# Reshaping a minibinder against OsmC

Our target was the bacterial osmotically inducible protein OsmC: MKDKSKELTASVILVNDKLHFSGNVAGNEPVSIDYTPPLGDNLGYTSLELLLLSLTSCMGSAILTFLRKMGKTILACEIHADGTRKQEHPTGFSKITVNIMVKSPDVTDSDMLKVIKLSEDTYCPVWSMIKGNVEVDTKFTIDK

We began with this 80-residue minibinder: SLKKEYLTPDDERDLQGMQSVYLELLANPALAWDFGLDPEEELAKGGGNPKEAFYVHASAIFKDDPDFLDAIELFRQKNQ

Predicted starting complex, target first:
């Protein structure tokens, strides 16, 4: 089992004559990465899409861990991120809106505010890397 | 402003869950780093006592919520 405690290593390997990469971390299945036409062929996630998936999965991991340890029943969870591009180059995100959707008979608004606060303050390292460079707005919906 | 006088069952359940996660992370350094904690830095906050470290940690996160800060102190007293 890999010790991921302090250092992480990742790579991409070009697999065609355009911009299709195989993304690799030892011990994981590869991920397909590409770019939009005409430079790529849409054969995988773009780099900015991977950023959004990294953010949503990181927040989700923290939120679900705490909700479950707080005794809550989680029937479903979806986390959606919408990124707004800057109007000048480099056209990274100026704002990301994160919508957290939880299906639960017993999660309350107060529970969600607490676990979001925990995630944003401490338990989501990806959020901490983005904070101050990108505006992040977090919202939630509880479906009973 | 009125001081909270008792620990509600909901607040107690929340704090038990938060403490459980925190203590598990301090006992598992690789996992702690994945969740954004430096276990040595955290433990030092409580002078080497993991439970005291938790109360410091939780109070810092929720510093702008006076009612929940009162709940943290009541939880600390109940679990002395």
């Amino acid at each position: 089992m890999k010790d991921k405690s302090k250092e992480l290593t990742a790579s991409v390997i070009l697999v065609n004559d355009k911009l299709h990469f195989s993304g690799n971390v030892a011990g994981n299945e590869p991920v397909s990465i590409d770019y939009t036409p005409p430079l790529g062929d849409n054969l995988g996630y773009t780099s900015l899409e991977l950023l959004l998936l990294s953010l949503t999965s990181c927040m989700g991991s923290a939120i679900l861990t705490f909700l479950r340890k707080m005794g809550k029943t989680i029937l479903a969870c979806e986390i959606h991120a919408d990124g707004t591009r800057k109007q000048e180059h480099p056209t990274g995100f100026s704002k990301i809106t994160v919508n957290i959707m939880v299906k639960s008979p017993d999660v309350t608004d107060s529970d969600m505010l607490k676990v979001i606060k925990l995630s944003e303050d401490t338990y989501c390292p990806v959020w901490s890397m983005i904070k101050g460079n990108v505006e992040v707005d977090t919202k939630f919906t509880i479906d009973k | 402003s009125l001081k909270k006088e008792y620990l509600t069952p909901d607040d107690e359940r929340d704090l038990q869950g938060m403490q459980s996660v925190y203590l598990e992370l301090l006992a598992n350094p690789a996992l702690a780093w994945d969740f954004g904690l430096d276990p040595e830095e955290e433990l030092a906050k409580g002078g080497g006592n993991p439970k005291e470290a938790f109360y410091v940690h939780a109070s810092a996160i929720f510093k702008d919520d006076p009612d929940f800060l009162d709940a943290i102190e009541l939880f600390r007293q109940k679990n002395q």

The site was mostly helical. Target F66, M70, L118 and Y123 offered nonpolar surface, bordered by the charges of K69, K72, D111, K114, K117 and D121, with S5 and K6 on a nearby loop. Everything called better or worse here rests on predicted structures and computed outcomes, with nothing measured.

Each variant was built on the best design so far, the incumbent, and compared with it. Substitutions always refer to the binder.

## D14F and F35L

Here was the call for D14F with F35L: predicted binding was down. In helix 1, D14 had touched target M70 and formed a salt bridge with K114, while F35, in helix 2, had rested on target T65 and Y123. Phenylalanine cannot form that bridge, and leucine offers less surface. The variant could not be placed reliably, so neither explanation could be checked.

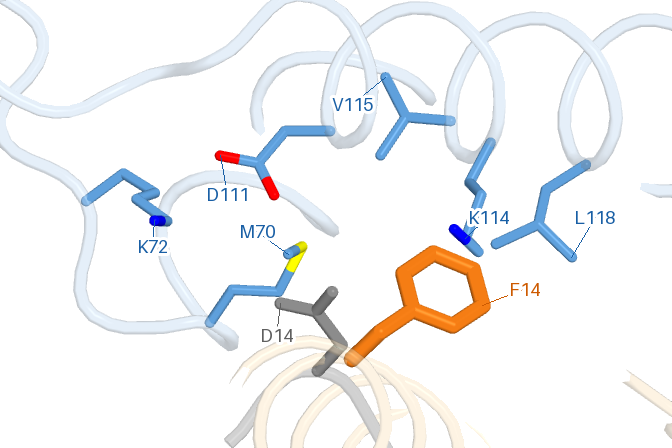
D14F near target M70, D111 and K114, with the old side chain gray, the new one orange and target residues blue. Each close-up shows one of several predicted models, with close polar atoms joined by dashes; only those that persist from model to model count as bonds in the text.

## D14Y and W33N

With D14Y and W33N in place, predicted binding was weaker than for the incumbent. This pair removed both the charge facing target K114 and the helix 2 tryptophan lying against target S5 and K6. Either loss might have mattered, and again the binding arrangement was uncertain.

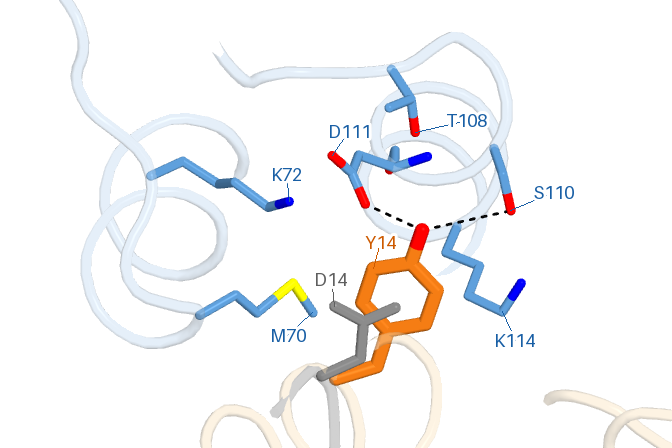
D14Y beside target M70, S110, D111 and K114.

## F35M

The verdict on F35M was improved predicted binding. Methionine kept the contact with target Y123 but let go of T65, and the salt bridge from binder E24 to target K69 disappeared. Those losses do not explain a gain, although a flexible chain may have fitted more comfortably than a ring. F35M was carried forward.

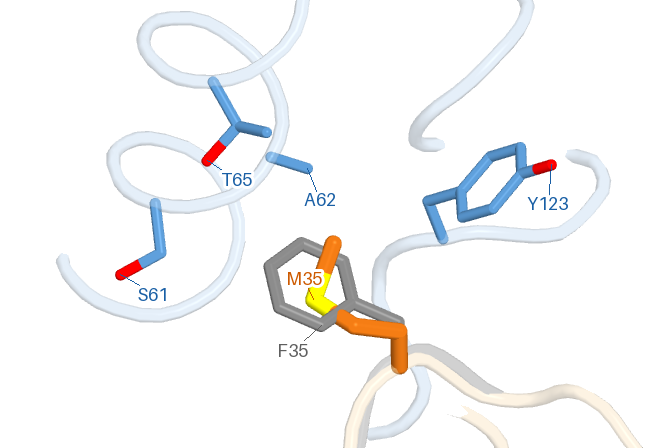
F35M with target A62, T65 and Y123.

## I61M

I61M seemed to hurt binding in the prediction. In helix 4, I61 had nestled against target K117, L118 and D121. Methionine kept L118, reached T122 and made a backbone hydrogen bond with K117, but left D121. Around target K114, binder D14 gained packing while M18 lost its contact and D11 its salt bridge. The longer chain may have shifted how the binder sat.

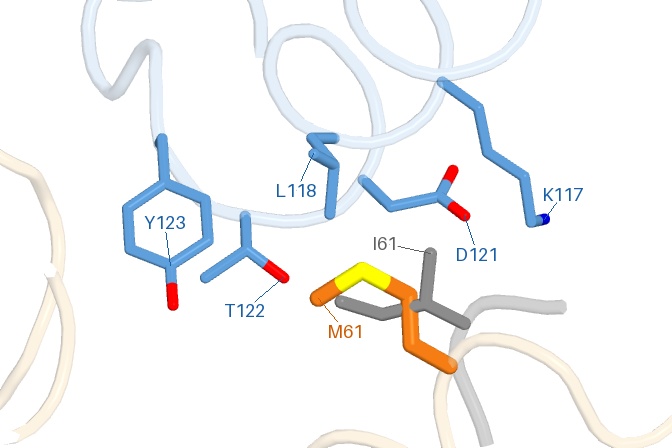
I61M among target K117, L118, D121 and T122.

## E24Q and D34T

Judged against the incumbent, E24Q with D34T made essentially no difference to predicted binding. Position 24 only grazed target K69, before and after. Position 34 brushed target P125 and, as threonine, S5 too. Such marginal contacts plausibly left little at stake, and the incumbent stayed.

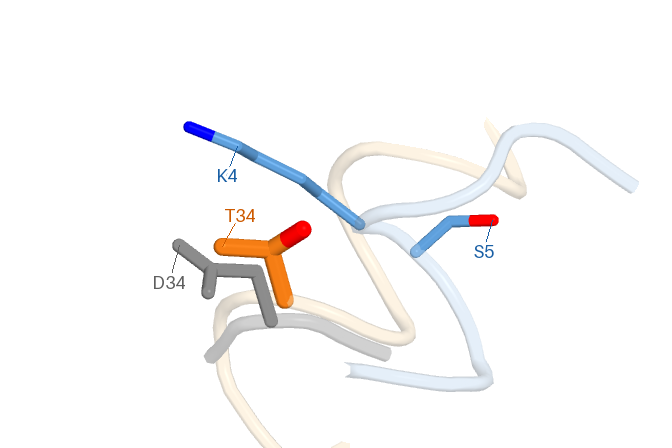
D34T near target K4 and S5.

## M18D

Carrying M18D, the binder was predicted to fall far short of the incumbent. M18, in helix 1, had leaned on target K114 and L118; with aspartate, no dependable arrangement emerged. Burying a short, charged group beside leucine probably cost more than the nearby lysine could repay.

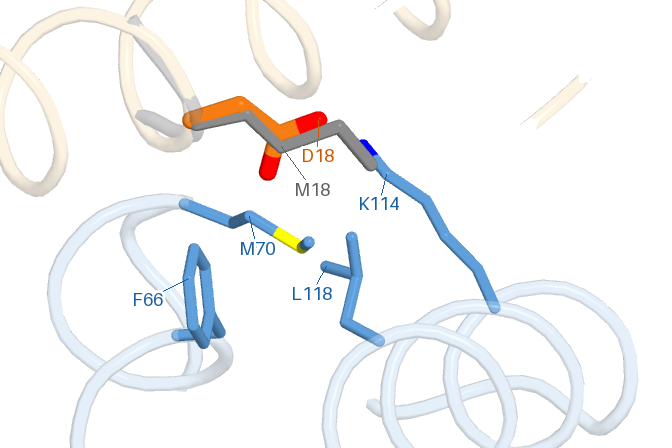
M18D facing target F66, M70, K114 and L118.

## I61V

The call for I61V was that predicted binding went up. Valine touched the same target residues as isoleucine: K117, L118 and D121. It keeps the branch near the backbone but is one carbon smaller, so I would infer a better fit in a tight space. This became the incumbent.

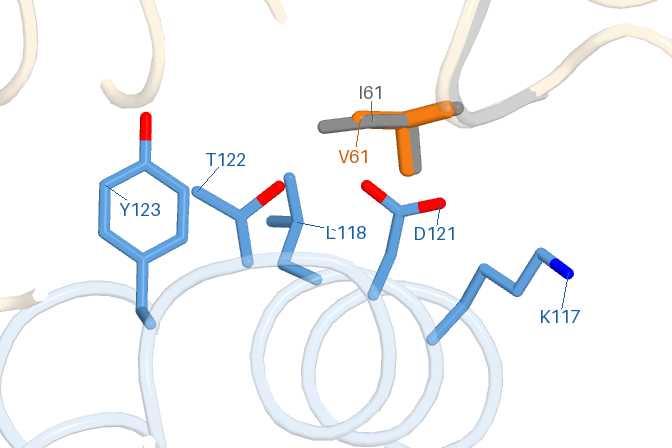
I61V against target K117, L118 and D121.

## F62Q

With F62Q in place, modelled binding was much weaker. The helix 4 ring had lain against target K114, K117 and L118, and without it the binder had no convincing placement. Lysines have long hydrocarbon stems, so this patch probably suited an aromatic ring better than a polar amide.

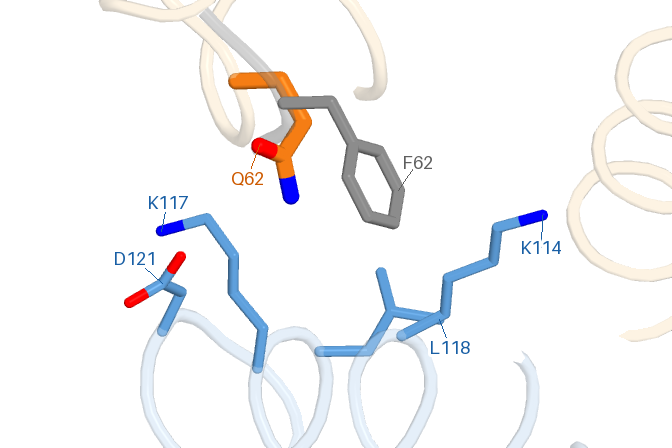
F62Q beside target K114, K117 and L118.

## G17K and V21F

The verdict on G17K with V21F was sharply reduced predicted binding. G17 had skimmed target K69 and M70, and lysine now pressed on M70. F21 kept valine's target partners, T65, F66 and K69. Binder E24 regained its salt bridge, while R13 left target M70. Added bulk along helix 1, or a positive charge near K69, may have been responsible.

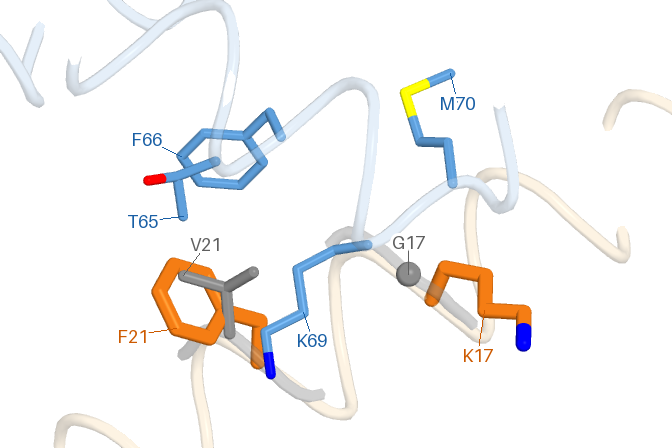
V21F and G17K opposite target T65, F66, K69 and M70.

## G17D, L25R and A30N

Together, G17D, L25R and A30N appeared to hurt predicted binding badly. G17 had sat close to target M70, L25 against Y123, and A30 against S5. All became charged or polar, and the complex could not be modelled with confidence. Lost nonpolar packing was a plausible cause, but no single substitution could be blamed.

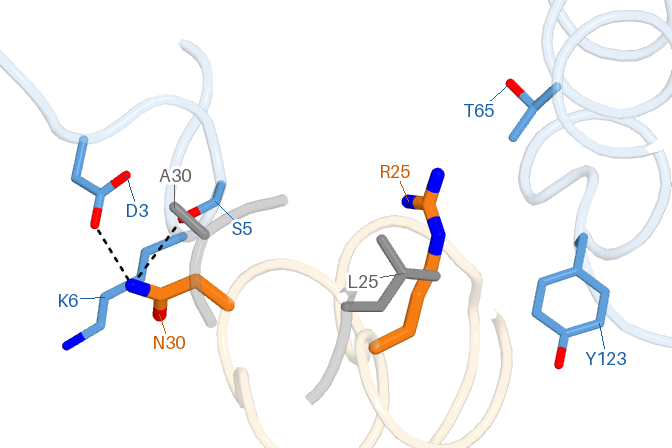
A30N and L25R near target S5, K6, T65 and Y123.

## V21W

Against the incumbent, V21W conferred diminished predicted binding. Tryptophan still met target T65, F66 and K69, while binder M18 gained target M70 and E24 bridged to K69. So added contacts did not guarantee improvement. As with phenylalanine, I suspect the ring was too bulky for a place that valine already filled.

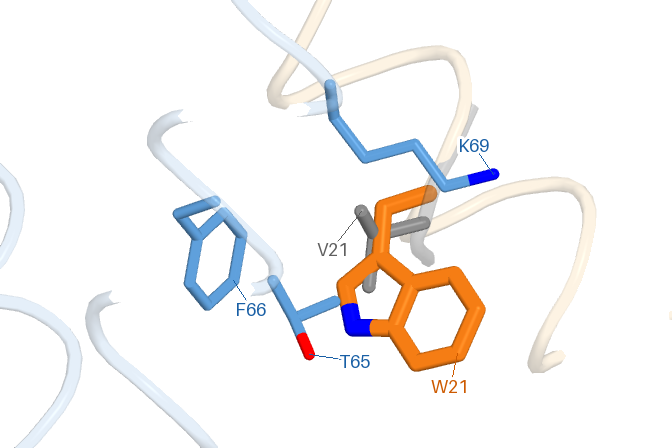
V21W against target T65, F66 and K69.

## V61Y and F62D

As long as V61Y and F62D were included, the binder was expected to trail the incumbent by a wide margin. Both original residues had covered target K117 and L118. The pair put a large ring in valine's place and a charge in phenylalanine's. Either could have spoiled that patch, and the resulting placement was unreliable.

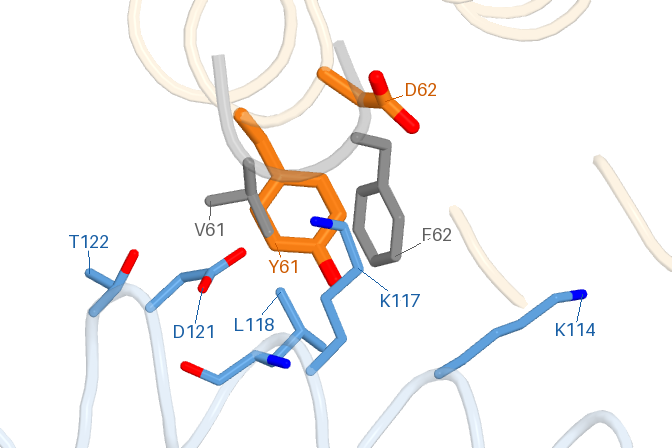
V61Y and F62D by target K114, K117, L118 and D121.

## S20A, V21E and F62L

Here was the call for S20A, V21E and F62L: predicted binding was far down. S20 had only grazed target K69, but V21 had been tucked against F66, and F62 against L118. No trustworthy complex emerged. A charge at 21 and a lost ring at 62 were the likelier culprits, though neither was isolated.

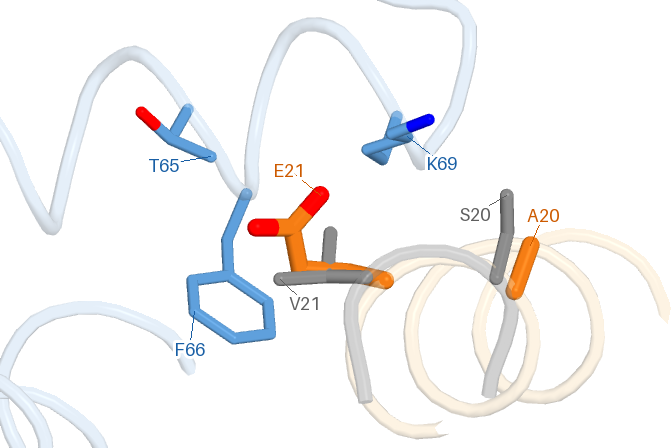
V21E and S20A near target T65, F66 and K69.

## W33N and V61I

With W33N and V61I in place, predicted binding was far weaker. N33 still touched target S5 and hydrogen-bonded to its backbone, but lost K6. I61 kept valine's partners, and binder E24 bridged to target K69. Isoleucine had already fared worse than valine, and losing tryptophan's broad surface may have deepened the drop.

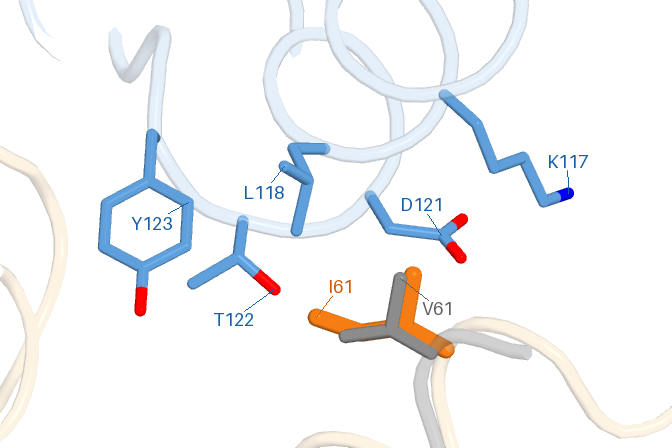
V61I among target K117, L118 and D121.

## R13L and V61D

The verdict on R13L with V61D was greatly reduced predicted binding. R13, in helix 1, had touched target M70 while sitting near the like charge of K72. Leucine removed that repulsion, but aspartate at 61 brought a negative charge to where valine had met target L118 and D121. That seemed the likelier problem, though the model was too uncertain to tell.

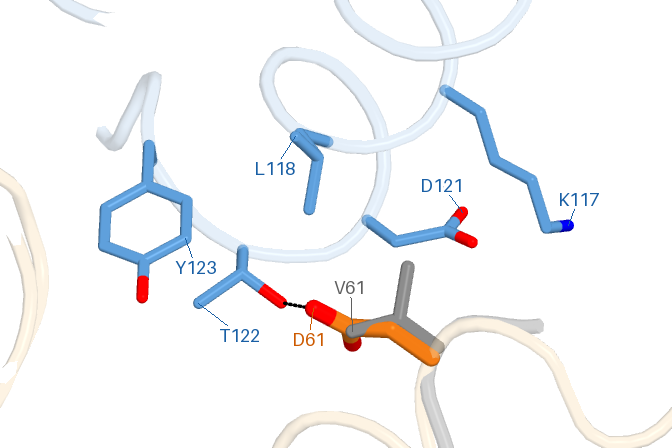
V61D next to target K117, L118 and D121.

## V61L

V61L seemed to damage predicted binding severely. Leucine retained target D121 but lost K117 and L118, and binder D14 replaced M18 in packing against target K114. Leucine is larger than valine and branches farther from the backbone, so shape apparently mattered here as well as hydrophobicity.

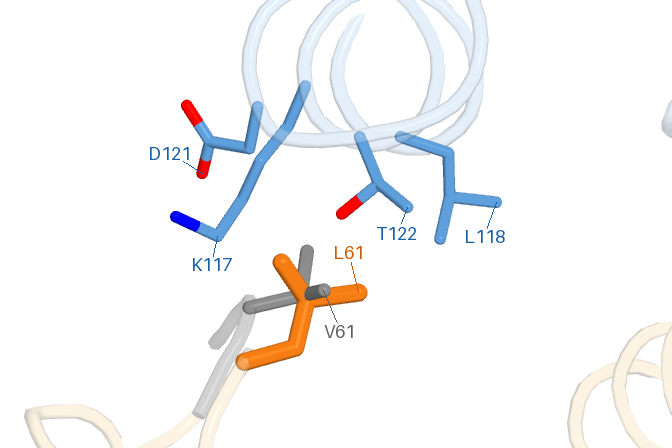
V61L with target K117, L118, D121 and T122.

## D14N and D34E

Judged against the incumbent, D14N with D34E conferred improved predicted binding. N14 kept target M70 and gave up the K114 salt bridge, but replaced an awkward approach to negatively charged D111 with a hydrogen bond. E34 still only brushed target P125, and binder E24 bridged to K69. Relief of repulsion was an attractive explanation, though D14N was never tested alone. Both substitutions were carried forward.

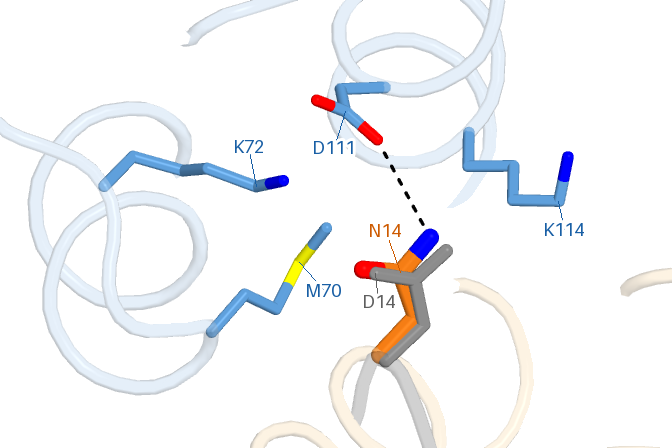
D14N near target M70, D111 and K114.

## D11E, M18I and E34T

With D11E, M18I and E34T included, the binder was predicted to outbind the incumbent. Position 11 had no persistent target contact either way, and T34 merely skimmed target S5 and P125. I18 kept target L118 and exchanged K114 for F66 and M70, while binder N14 settled against K114. Better nonpolar packing may explain the gain, but the credit belonged to the trio, and all were kept.

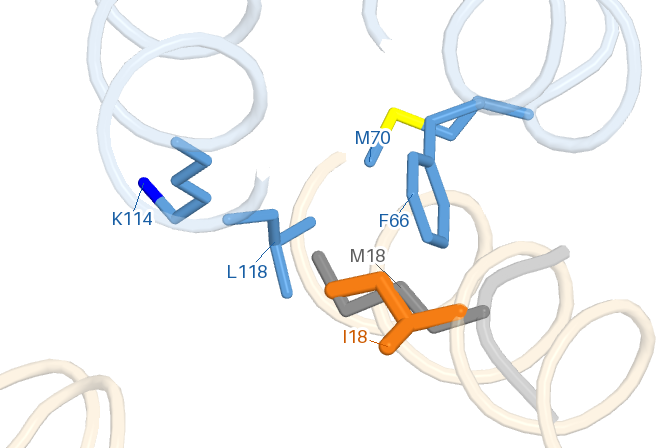
M18I among target F66, M70, K114 and L118.

## N14Y

The call for N14Y was that predicted binding went down. Tyrosine kept target M70 and K114, lay against D111, and hydrogen-bonded to S110 and D111, including the latter's backbone. Binder R13 regained target M70, and binder D65 bridged to K114. These richer contacts did not explain the loss, although every variant with a ring at 14 had fared worse.

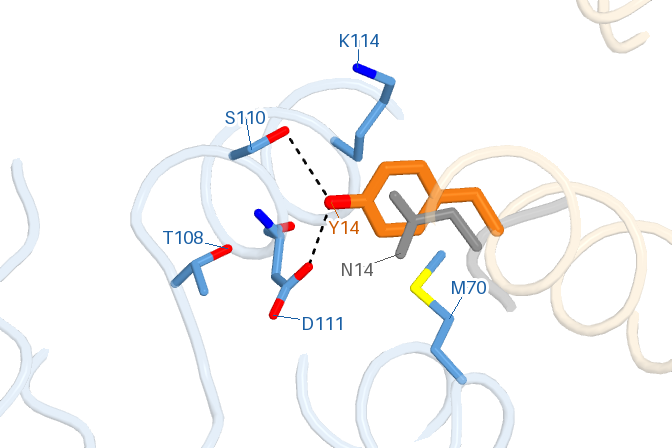
N14Y beside target M70, S110, D111 and K114.

## The final design

The overall best carried D11E, D14N, M18I, D34T, F35M and I61V. It had a confidently modelled interface and was predicted to bind far better than the starting design: SLKKEYLTPDEERNLQGIQSVYLELLANPALAWTMGLDPEEELAKGGGNPKEAFYVHASAVFKDDPDFLDAIELFRQKNQ

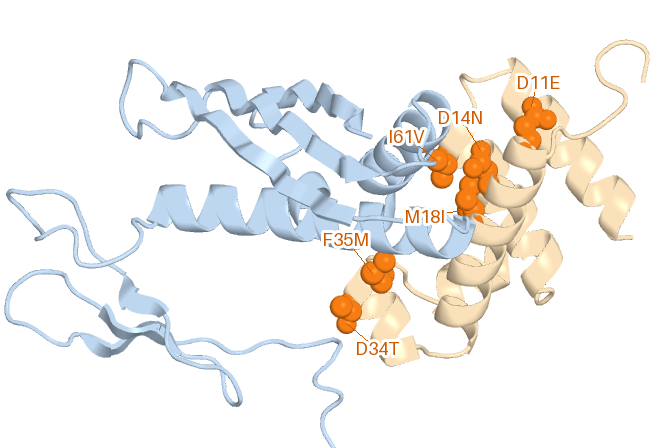
The final complex, with the target pale blue, the binder pale orange and side chains differing from the start as orange spheres.

## What OsmC wants from a binder

The predictions favor a closely fitted, nonpolar core. On helix 1, that means a hydrophobic residue such as isoleucine at 18, meeting target F66, M70 and L118, and compact valine at 21. On helix 4, it means valine at 61 and phenylalanine at 62, against target K117 and L118. Around target Y123, they favor methionine over phenylalanine at 35, with binder L25, L37 and the hydrogen-bonding H57 alongside.

At the rim, the best model had a small, neutral hydrogen-bonding residue at 14 facing target D111, and tryptophan at 33 covering S5 and K6, though the support for both came largely from combined substitutions. Binder positions 11, 24 and 34 looked less decisive.

The predictions argue against charged or polar residues in the core, rings at 14 or 21, and anything larger than valine at 61. Extra contacts also appeared in losing variants, so on this target, fit seems a better guide than the amount of contact.